# An antibody Fv against a polyhydroxyalkanoic acid system protein

Our target is a polyhydroxyalkanoic acid system family protein from Candidatus Accumulibacter, and our binder is an antibody Fv.

Target sequence: MSEIIIRRRHDKSLAEARTAAEHMAGELQEEFGLDYAWDGNRMRFKRPGVTGELTLDEKEVSLSIRLGLLLFAVKPAIERAAHRYFDENFPV

Starting design: VH: EVQLLESGGGLEQPGGSLRLSCVVSGFTFSELDLNWVRQAPGKGLEWVAIINDDDTFIYHADSVKGRFTISRDDSKNTLFLQMNNLRAEDTAVYYCTTAPYEGDPSFIDFWGQGTLVTVSS VL: DIVMTQSPLSLPVSPGEPASISCRSTQSLVFHDILLLDWYLQKPGQSPQLLIYLASNRASGVPDRFSGSGSGTYFTLKISRVEAEDFGVYYCVQSYNYNYTFGQGTKLEIK

Computed backbone of the complex, before any changes:
């Protein structure tokens, strides 16, 4: 199982951070077909063969994306996009 | 050994309701994404609905959307399909299954034996 | 919806002969160089079982006489030498998005 983990600190209010997370999720959905849903303070991501979770608190945002081994070839593309979308939505 | 056992099928009139159950044993139920797939007599396979392991993602085929509801109860290791406003074209054997394959190497291809739903006047 | 069209719908074959089944999709099933197309076999009186995943990979326990190939919208399942246990109905299915769709099925039957 292949996994991408990204953690960032942020200076946003929780409400602002939640809005930024939703914008990032929209970009991931458009590029990789990942649907998202909130589960309390966590955002879940899903498409066939890909699962992910974003956790959000007052100081940190953390994204974890798990890929099936046969989808391993797409890992560099998703990882580059995730870092780019993090930089755009959670700059520091 | 993993077993998926469907029940709740039977004869119903158009406009009626049925609730299908699928009891899972021999595997950790809370780790499974589960589907209903149906097969009309003498016809091919049709995917009906999926629910993921923690209920955060639920999808239904357009042909049943608004009429059928997939759900799960992890305390009973049971998957459900609530079928409302039944139509003749809903007549099929309904399978509880982990399929179709989702691209995950931990995928396990499990199918129940199916339960027959017949909708006729 | 992505429509999956199989050909032929019925394929009479004698044991020992090769068989070839095709599946065509109404849109590309390529996801970052991965082909999101699987094949299932339903033997008479049984539930379906996974045969080939991601266009070309055999599921556990599937003999090497089965092979799959394809490109964006056109996919082929081949059996190099049909054996008695191979008769049944073959289905392709796309897993490109959540609204999974099967082909109509190809019945492999004794000539």
């Amino acid at each position: 199982m292949s996994e991408i983990i990204i953690r960032r600190r942020h200076d946003k209010s929780l409400a602002e951070a939640r809005t930024a997370a939703e914008h990032m999720a929209g970009e991931l959905q458009e590029e990789f077909g990942l649907d998202y849903a909130w589960d309390g303070n966590r955002m879940r991501f899903k498409r066939p063969g890909v699962t992910g979770e974003l956790t959000l608190d007052e100081k940190e945002v953390s994204l974890s994306i798990r890929l099936g081994l046969l989808l391993f070839a797409v890992k560099p593309a998703i990882e580059r996009a995730a870092h780019r979308y993090f930089d755009e939505n959670f700059p520091v | 050994e993993v077993q998926l056992l469907e029940s709740g099928g039977g004869l119903e009139q158009p406009g009626g309701s049925l609730r299908l159950s699928c009891v899972v044993s021999g595997f950790t139920f809370s780790e499974l994404d589960l589907n209903w797939v149906r097969q009309a007599p003498g016809k091919g396979l049709e995917w009906v609905a999926i629910i993921n392991d923690d209920d955060t993602f639920i999808y239904h085929a357009d042909s049943v959307k608004g009429r059928f509801t997939i759900s799960r109860d992890d305390s009973k290791n049971t998957l459900f399909l609530q079928m409302n406003n039944l139509r003749a074209e809903d007549t099929a054997v309904y399978y509880c299954t982990t399929a179709p394959y989702e691209g995950d190497p931990s995928f396990i291809d499990f199918w129940g034996q199916g339960t027959l739903v017949t909708v006729s006047s | 919806d992505i429509v999956m069209t199989q050909s032929p719908l019925s394929l009479p074959v004698s044991p020992g002969e090769p068989a070839s089944i095709s599946c065509r999709s109404t849109q590309s099933l390529v996801f970052h160089d991965i082909l999101l197309l699987d094949w299932y076999l339903q033997k008479p009186g049984q539930s379906p079982q996974l045969l080939i995943y991601l266009a070309s990979n055999r599921a556990s326990g599937v003999p090497d006489r089965f092979s799959g190939s394809g490109s964006g919208t056109y996919f082929t399942l081949k059996i190099s030498r049909v054996e008695a246990e191979d008769f049944g109905v073959y289905y392709c299915v796309q897993s490109y998005n959540y609204n999974y769709t099967f082909g109509q099925g190809t019945k492999l039957e004794i000539k």

Picture the site in three parts. Strands display the charged D35, R44, K46 and R47. Loops offer P48, G49 and a run of leucines, L69 to L71. Helices contribute F32, A77, I78 and A81, which form a hydrophobic patch with V74.

Antibody residues carry H: for heavy or L: for light, numbered sequentially along each chain; target residues have no prefix. Each trial mutates the best design so far, which we call the reference. All structures and binding outcomes here are computed predictions rather than measurements.

## The charged strands

Trial 1 is H:D33S+H:T56I. In CDR-H1, H:D33 forms a salt bridge with K46, and in CDR-H2, H:T56 rests against R44. The pair is expected to help and becomes our reference. The serine has no steady partner, the isoleucine reaches both D39 and R44, and L:Y100 leaves P48. Perhaps broader packing outweighs the lost bridge, since K46 still pairs with H:E102, but we cannot credit either mutation alone.

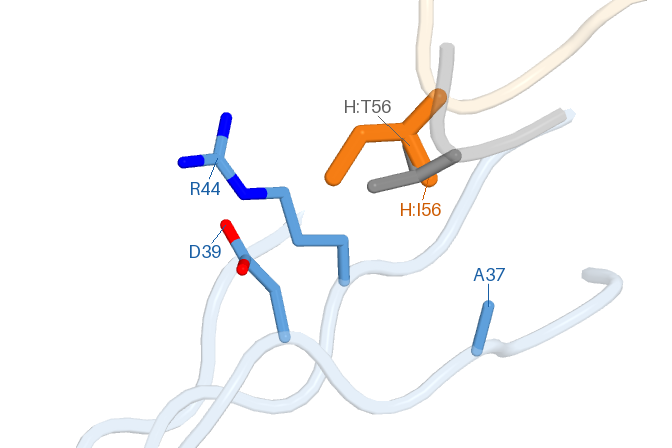
H:T56I beside A37, D39 and R44, with the old side chain gray, the new one orange and target residues blue. Only one of the repeated predictions is pictured each time, with dashes for its possible hydrogen bonds; the text counts only contacts that most of the models share.

Trial 2 is H:N52M+H:Y101L. The asparagine lies against K46, while the tyrosine, in CDR-H3, has no consistent contact. The design ranks about the same, so the reference stands. Methionine only grazes K46 and leucine finds no partner, suggesting that neither original side chain contributes much here.

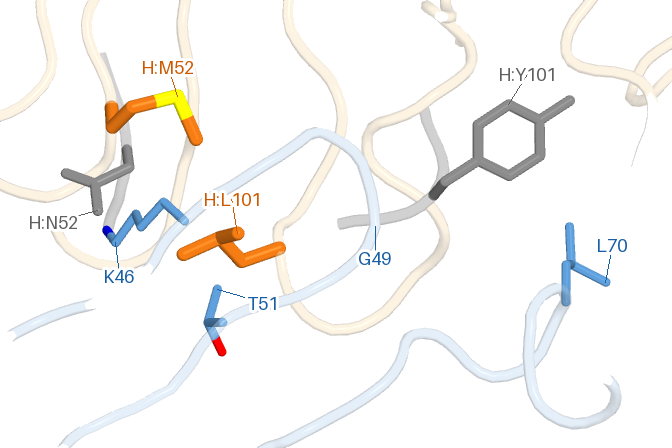
H:N52M+H:Y101L with target residues K46, G49, T51 and L70.

Trial 3, H:Y59R, replaces a CDR-H2 tyrosine that hydrogen-bonds to D35. It ranks worse, and we keep the tyrosine. Arginine might seem a natural partner for aspartate, but the complex cannot be placed reliably, so we have no contacts to explain the result.

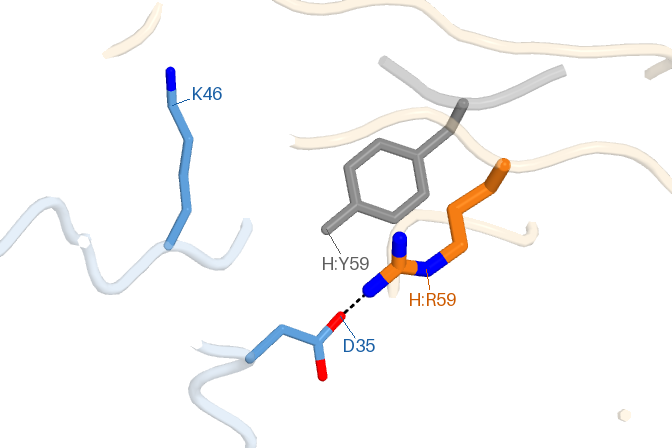
H:Y59R with target residues D35 and K46.

Trial 4 combines H:F57L+L:S95A+L:Y98Q. H:F57 spreads across the strands, covering D35 to A37 and R44 to K46. In CDR-L3, L:S95 brushes R47 and P48, while L:Y98 lies along K46 to P48 and hydrogen-bonds to the R47 backbone. The combination is expected to hurt and is dropped. Leucine retains only F45 and K46, and alanine remains peripheral. Glutamine keeps R47 and P48 and bonds to the K46 backbone. Reduced aromatic coverage is a plausible cause, though either ring could be responsible.

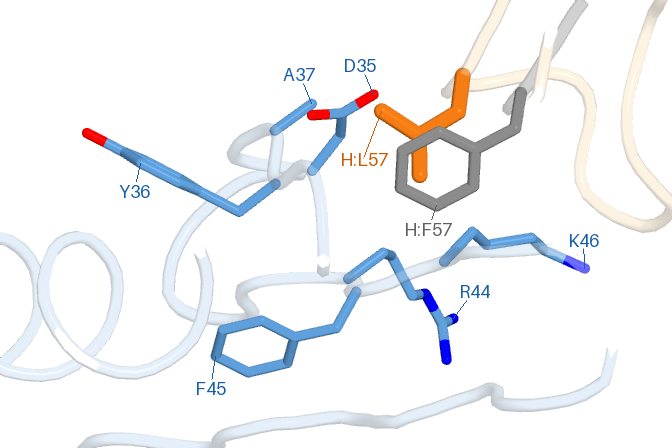
H:F57L with target residues D35, Y36, A37, R44, F45 and K46.

## CDR-L1 and the helical patch

Trial 5 is L:H32F+L:I34V+L:N97K. The histidine touches the target's F32 and V74, the isoleucine touches L71 and V74, and the asparagine skims P48. This design ranks better, and all three mutations go forward. L:F32 keeps the histidine's partners and extends to A77, I78 and A81, while valine and lysine make only glancing contact. Nearby, L:F31 trades V74 for L71, L:Y100 regains P48, and L:Y98 loses its bond to the R47 backbone. A larger nonpolar ring probably suits this hydrophobic surface, although its effect is not isolated.

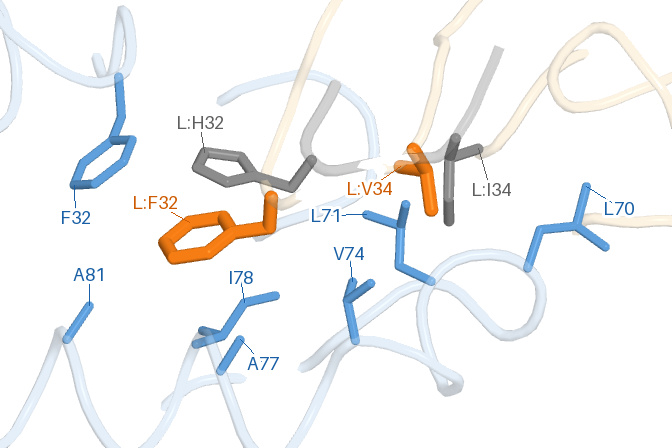
L:H32F+L:I34V with target residues F32, L71, V74, A77, I78 and A81.

Trial 6 is H:Y101L+L:F32Y. In this reference H:Y101 leans on L70, and L:F32 covers the patch we just described. The pair ranks worse and is set aside. Leucine contacts L69 instead. The new tyrosine hydrogen-bonds to E31 but gives up A81, and H:E102 loses its salt bridge with K46. Since H:Y101L belongs to a neutral pair in trial 2, suspicion falls on the added hydroxyl, which may be costly to bury.

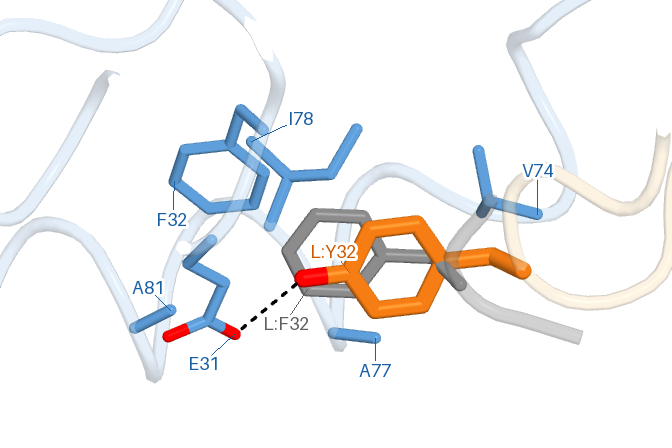
L:F32Y with target residues E31, F32, V74, A77, I78 and A81.

Trial 7 moves next door with L:F31Q. This phenylalanine nestles among the target's F32, R47, V50 and L71. The mutation is expected to hurt, so the ring stays. Glutamine bonds to the E31 backbone but keeps only F32 of the old partners, and the neighboring L:F32 slips off A77 and A81. Apparently the hydrogen bond does not repay the lost packing.

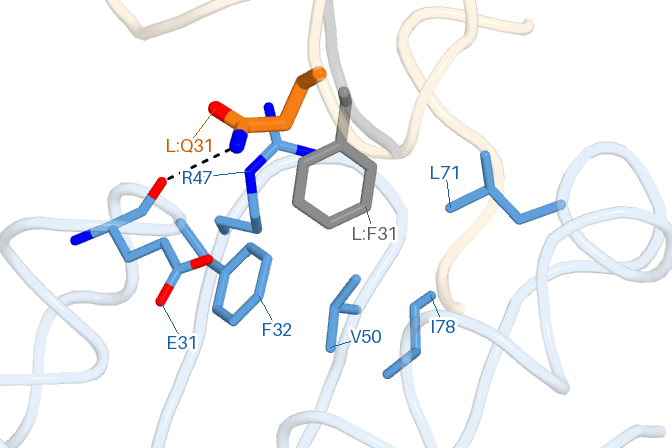
L:F31Q with target residues E31, F32, R47, V50, L71 and I78.

What about methionine among those same partners? Trial 8, L:F31M, also ranks worse than the reference. Methionine holds R47 and L71 but misses the target's F32 and V50, and L:F32 again loses A81. Together, these trials suggest that hydrophobicity alone is insufficient and that the broad, rigid ring matters.

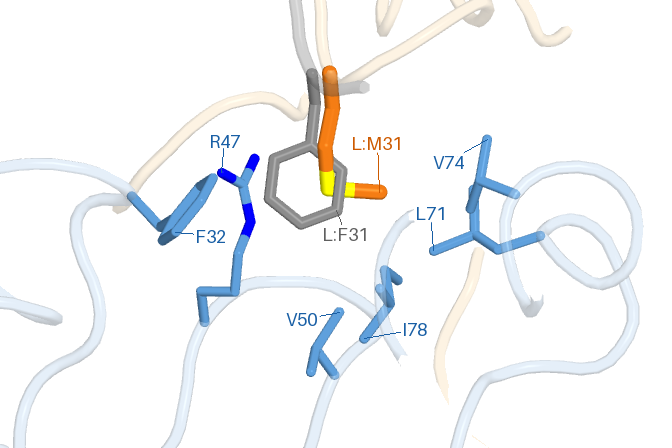
L:F31M with target residues F32, R47, V50, L71, V74 and I78.

## The leucine loop

Trial 9 is L:V34F+L:Y96H. The valine lightly touches L71 and V74, and L:Y96 hydrogen-bonds to R47 through its own backbone. The result ranks far worse and is discarded. Histidine preserves the backbone bond, and phenylalanine presses against L70, L71 and V74. H:D104 picks up L70, but H:Y101 loses it, and L:F32 loses A81. The added bulk may displace neighbors, though losing the tyrosine ring could also matter.

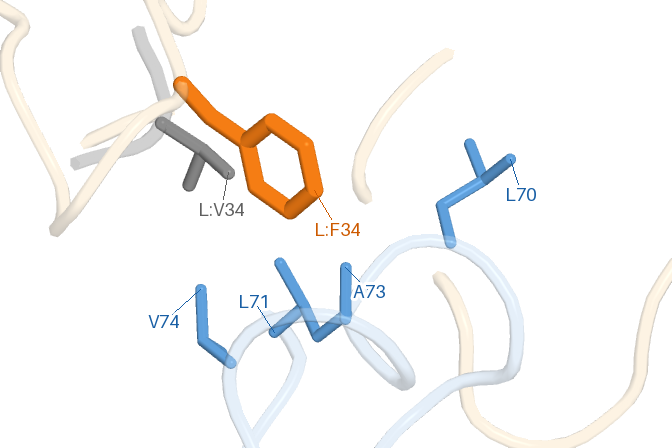
L:V34F with target residues L70, L71, A73 and V74.

Trial 10, H:D104R, reverses the charge of a CDR-H3 residue that just skirts L69. It is expected to make little difference, and the reference holds. Arginine finds no lasting contact, so the target probably senses little of the charge here.

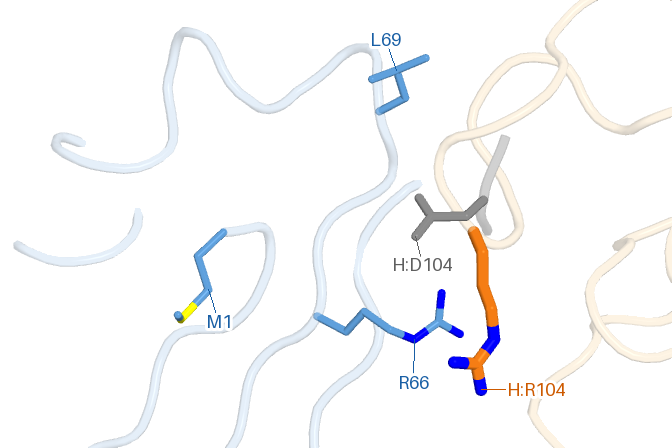
H:D104R with target residues M1, R66 and L69.

## Across the strands and loops

Trial 11 is H:F57Y+L:V34W. H:F57 lies over Y36, A37 and R44 to K46, while L:V34 sits at the fringe of L71 and V74. This pair is expected to hurt greatly and is not kept. No dependable bound arrangement emerges, so contacts cannot tell us why. As in trial 9, a large aromatic replaces L:V34, which hints at crowding, but the hydroxyl on H:Y57 may share the blame.

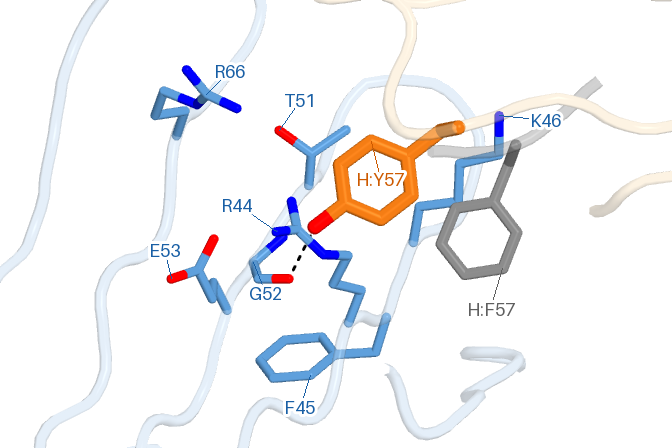
H:F57Y with target residues including R44, F45, K46 and R66.

Trial 12, H:Y59F, removes the hydroxyl from a tyrosine that bonds to D35 and rests on K46. The ranking is essentially unchanged, and the reference keeps tyrosine. Phenylalanine packs against D35 without the hydrogen bond. Set beside trial 3, this suggests that the ring matters more than its hydroxyl.

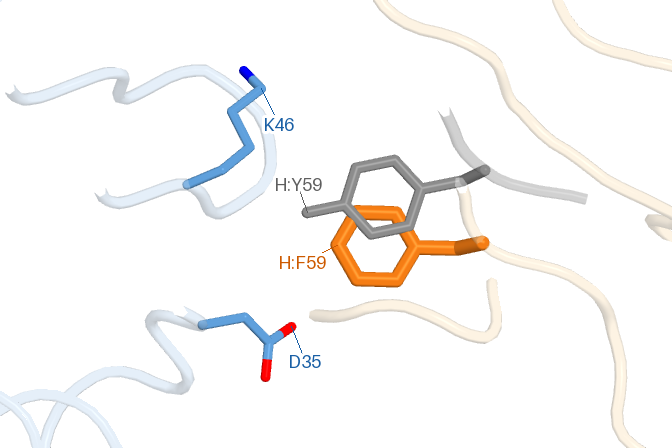
H:Y59F with target residues D35 and K46.

Trial 13 is L:L36Q, at a CDR-L1 leucine that scarcely reaches R47 and L71. It ranks better and becomes the reference. Glutamine hydrogen-bonds to R47, while L:F31 adds packing with I78 and H:Y59 with D35. Here we can credit a single mutation. The likely reason is that an amide can accept a hydrogen bond from arginine, whereas leucine offers that charged group nothing.

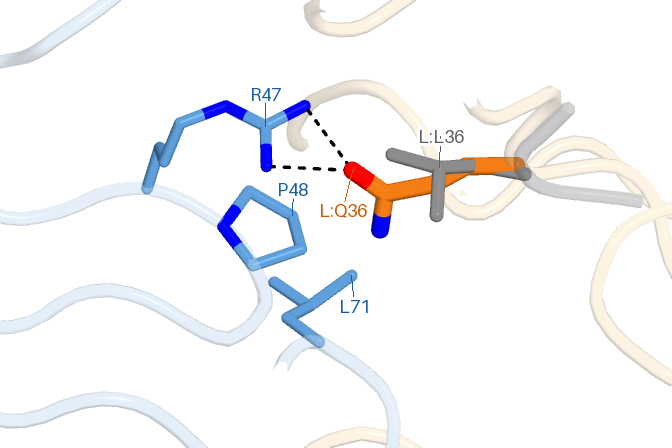
L:L36Q with target residues R47, P48 and L71.

Trial 14 is H:Y101F+H:F107G+L:N99R. H:Y101 contacts L70, and the other two have no regular target partner. The design ranks about level with the reference, which we retain. Phenylalanine only brushes L70, and glycine and arginine remain unengaged. H:D54 gains a salt bridge with R44 as H:E102 loses its bond to the G49 backbone, so these shifts may offset each other.

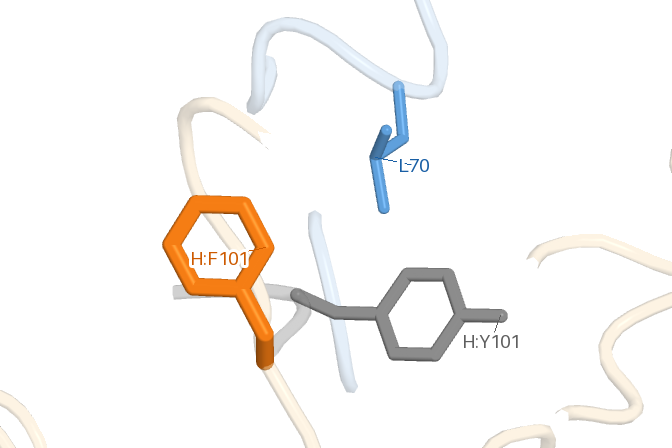
H:Y101F near target residue L70, with the old binder laid onto the new pose.

Trial 15 is H:Y59R+H:G103P. The tyrosine bonds to D35 and packs against both D35 and K46, while the glycine grazes G68 and L69. The pair is expected to hurt and is left behind. Arginine forms a salt bridge with D35 but loses K46, and proline stays marginal. Despite new contacts elsewhere, H:E102 loses its bond to G49. Proline may constrain CDR-H3, but arginine also ranks worse on its own, so the bridge probably cannot replace the ring.

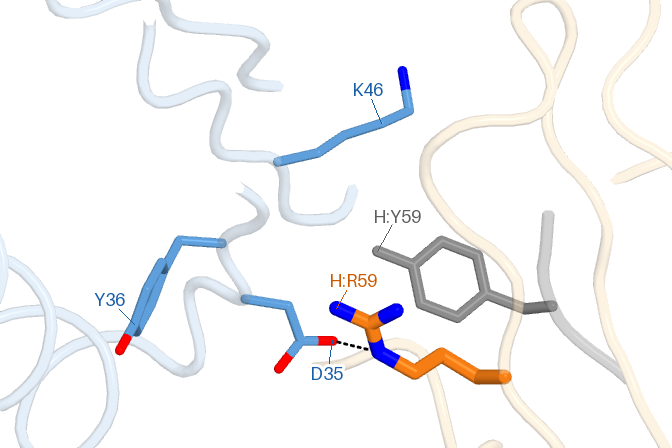
H:Y59R with target residues D35, Y36 and K46.

## The whole interface

The best design comes from trial 13 and carries H:D33S+H:T56I+L:H32F+L:I34V+L:L36Q+L:N97K. It ranks far better than the start, and its interface is predicted with moderate confidence.

Final design: VH: EVQLLESGGGLEQPGGSLRLSCVVSGFTFSELSLNWVRQAPGKGLEWVAIINDDDIFIYHADSVKGRFTISRDDSKNTLFLQMNNLRAEDTAVYYCTTAPYEGDPSFIDFWGQGTLVTVSS VL: DIVMTQSPLSLPVSPGEPASISCRSTQSLVFFDVLQLDWYLQKPGQSPQLLIYLASNRASGVPDRFSGSGSGTYFTLKISRVEAEDFGVYYCVQSYKYNYTFGQGTKLEIK

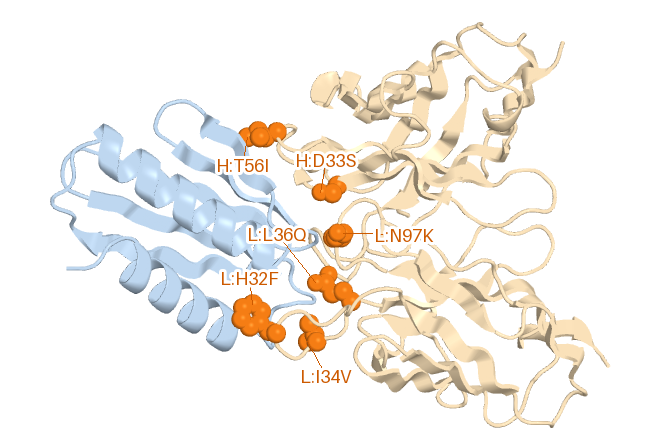
The final complex, with the target pale blue, the binder pale orange and side chains that differ from the start as orange spheres.

So what does this target want? On the hydrophobic patch, the predictions favor phenylalanines at L:31 and L:32, with a compact residue such as valine at L:34. Over the strands, they favor phenylalanine at H:57, tyrosine or phenylalanine at H:59, and a hydrogen-bonding glutamine at L:36 facing R47. Serine at H:33 and isoleucine at H:56 are favored as a pair.

The modelled interface also rests on residues never varied here. H:E102 engages K46 and G49, H:D53 pairs with R66, and H:P105, L:Y53 and L:L54 surround L70.

The predictions argue against glutamine or methionine at L:31 and arginine at H:59. With less certainty, because the mutations come in groups, they disfavor tyrosine at L:32, large aromatics at L:34, and leucine or tyrosine at H:57. New polar contacts look most promising where they leave the aromatic packing intact.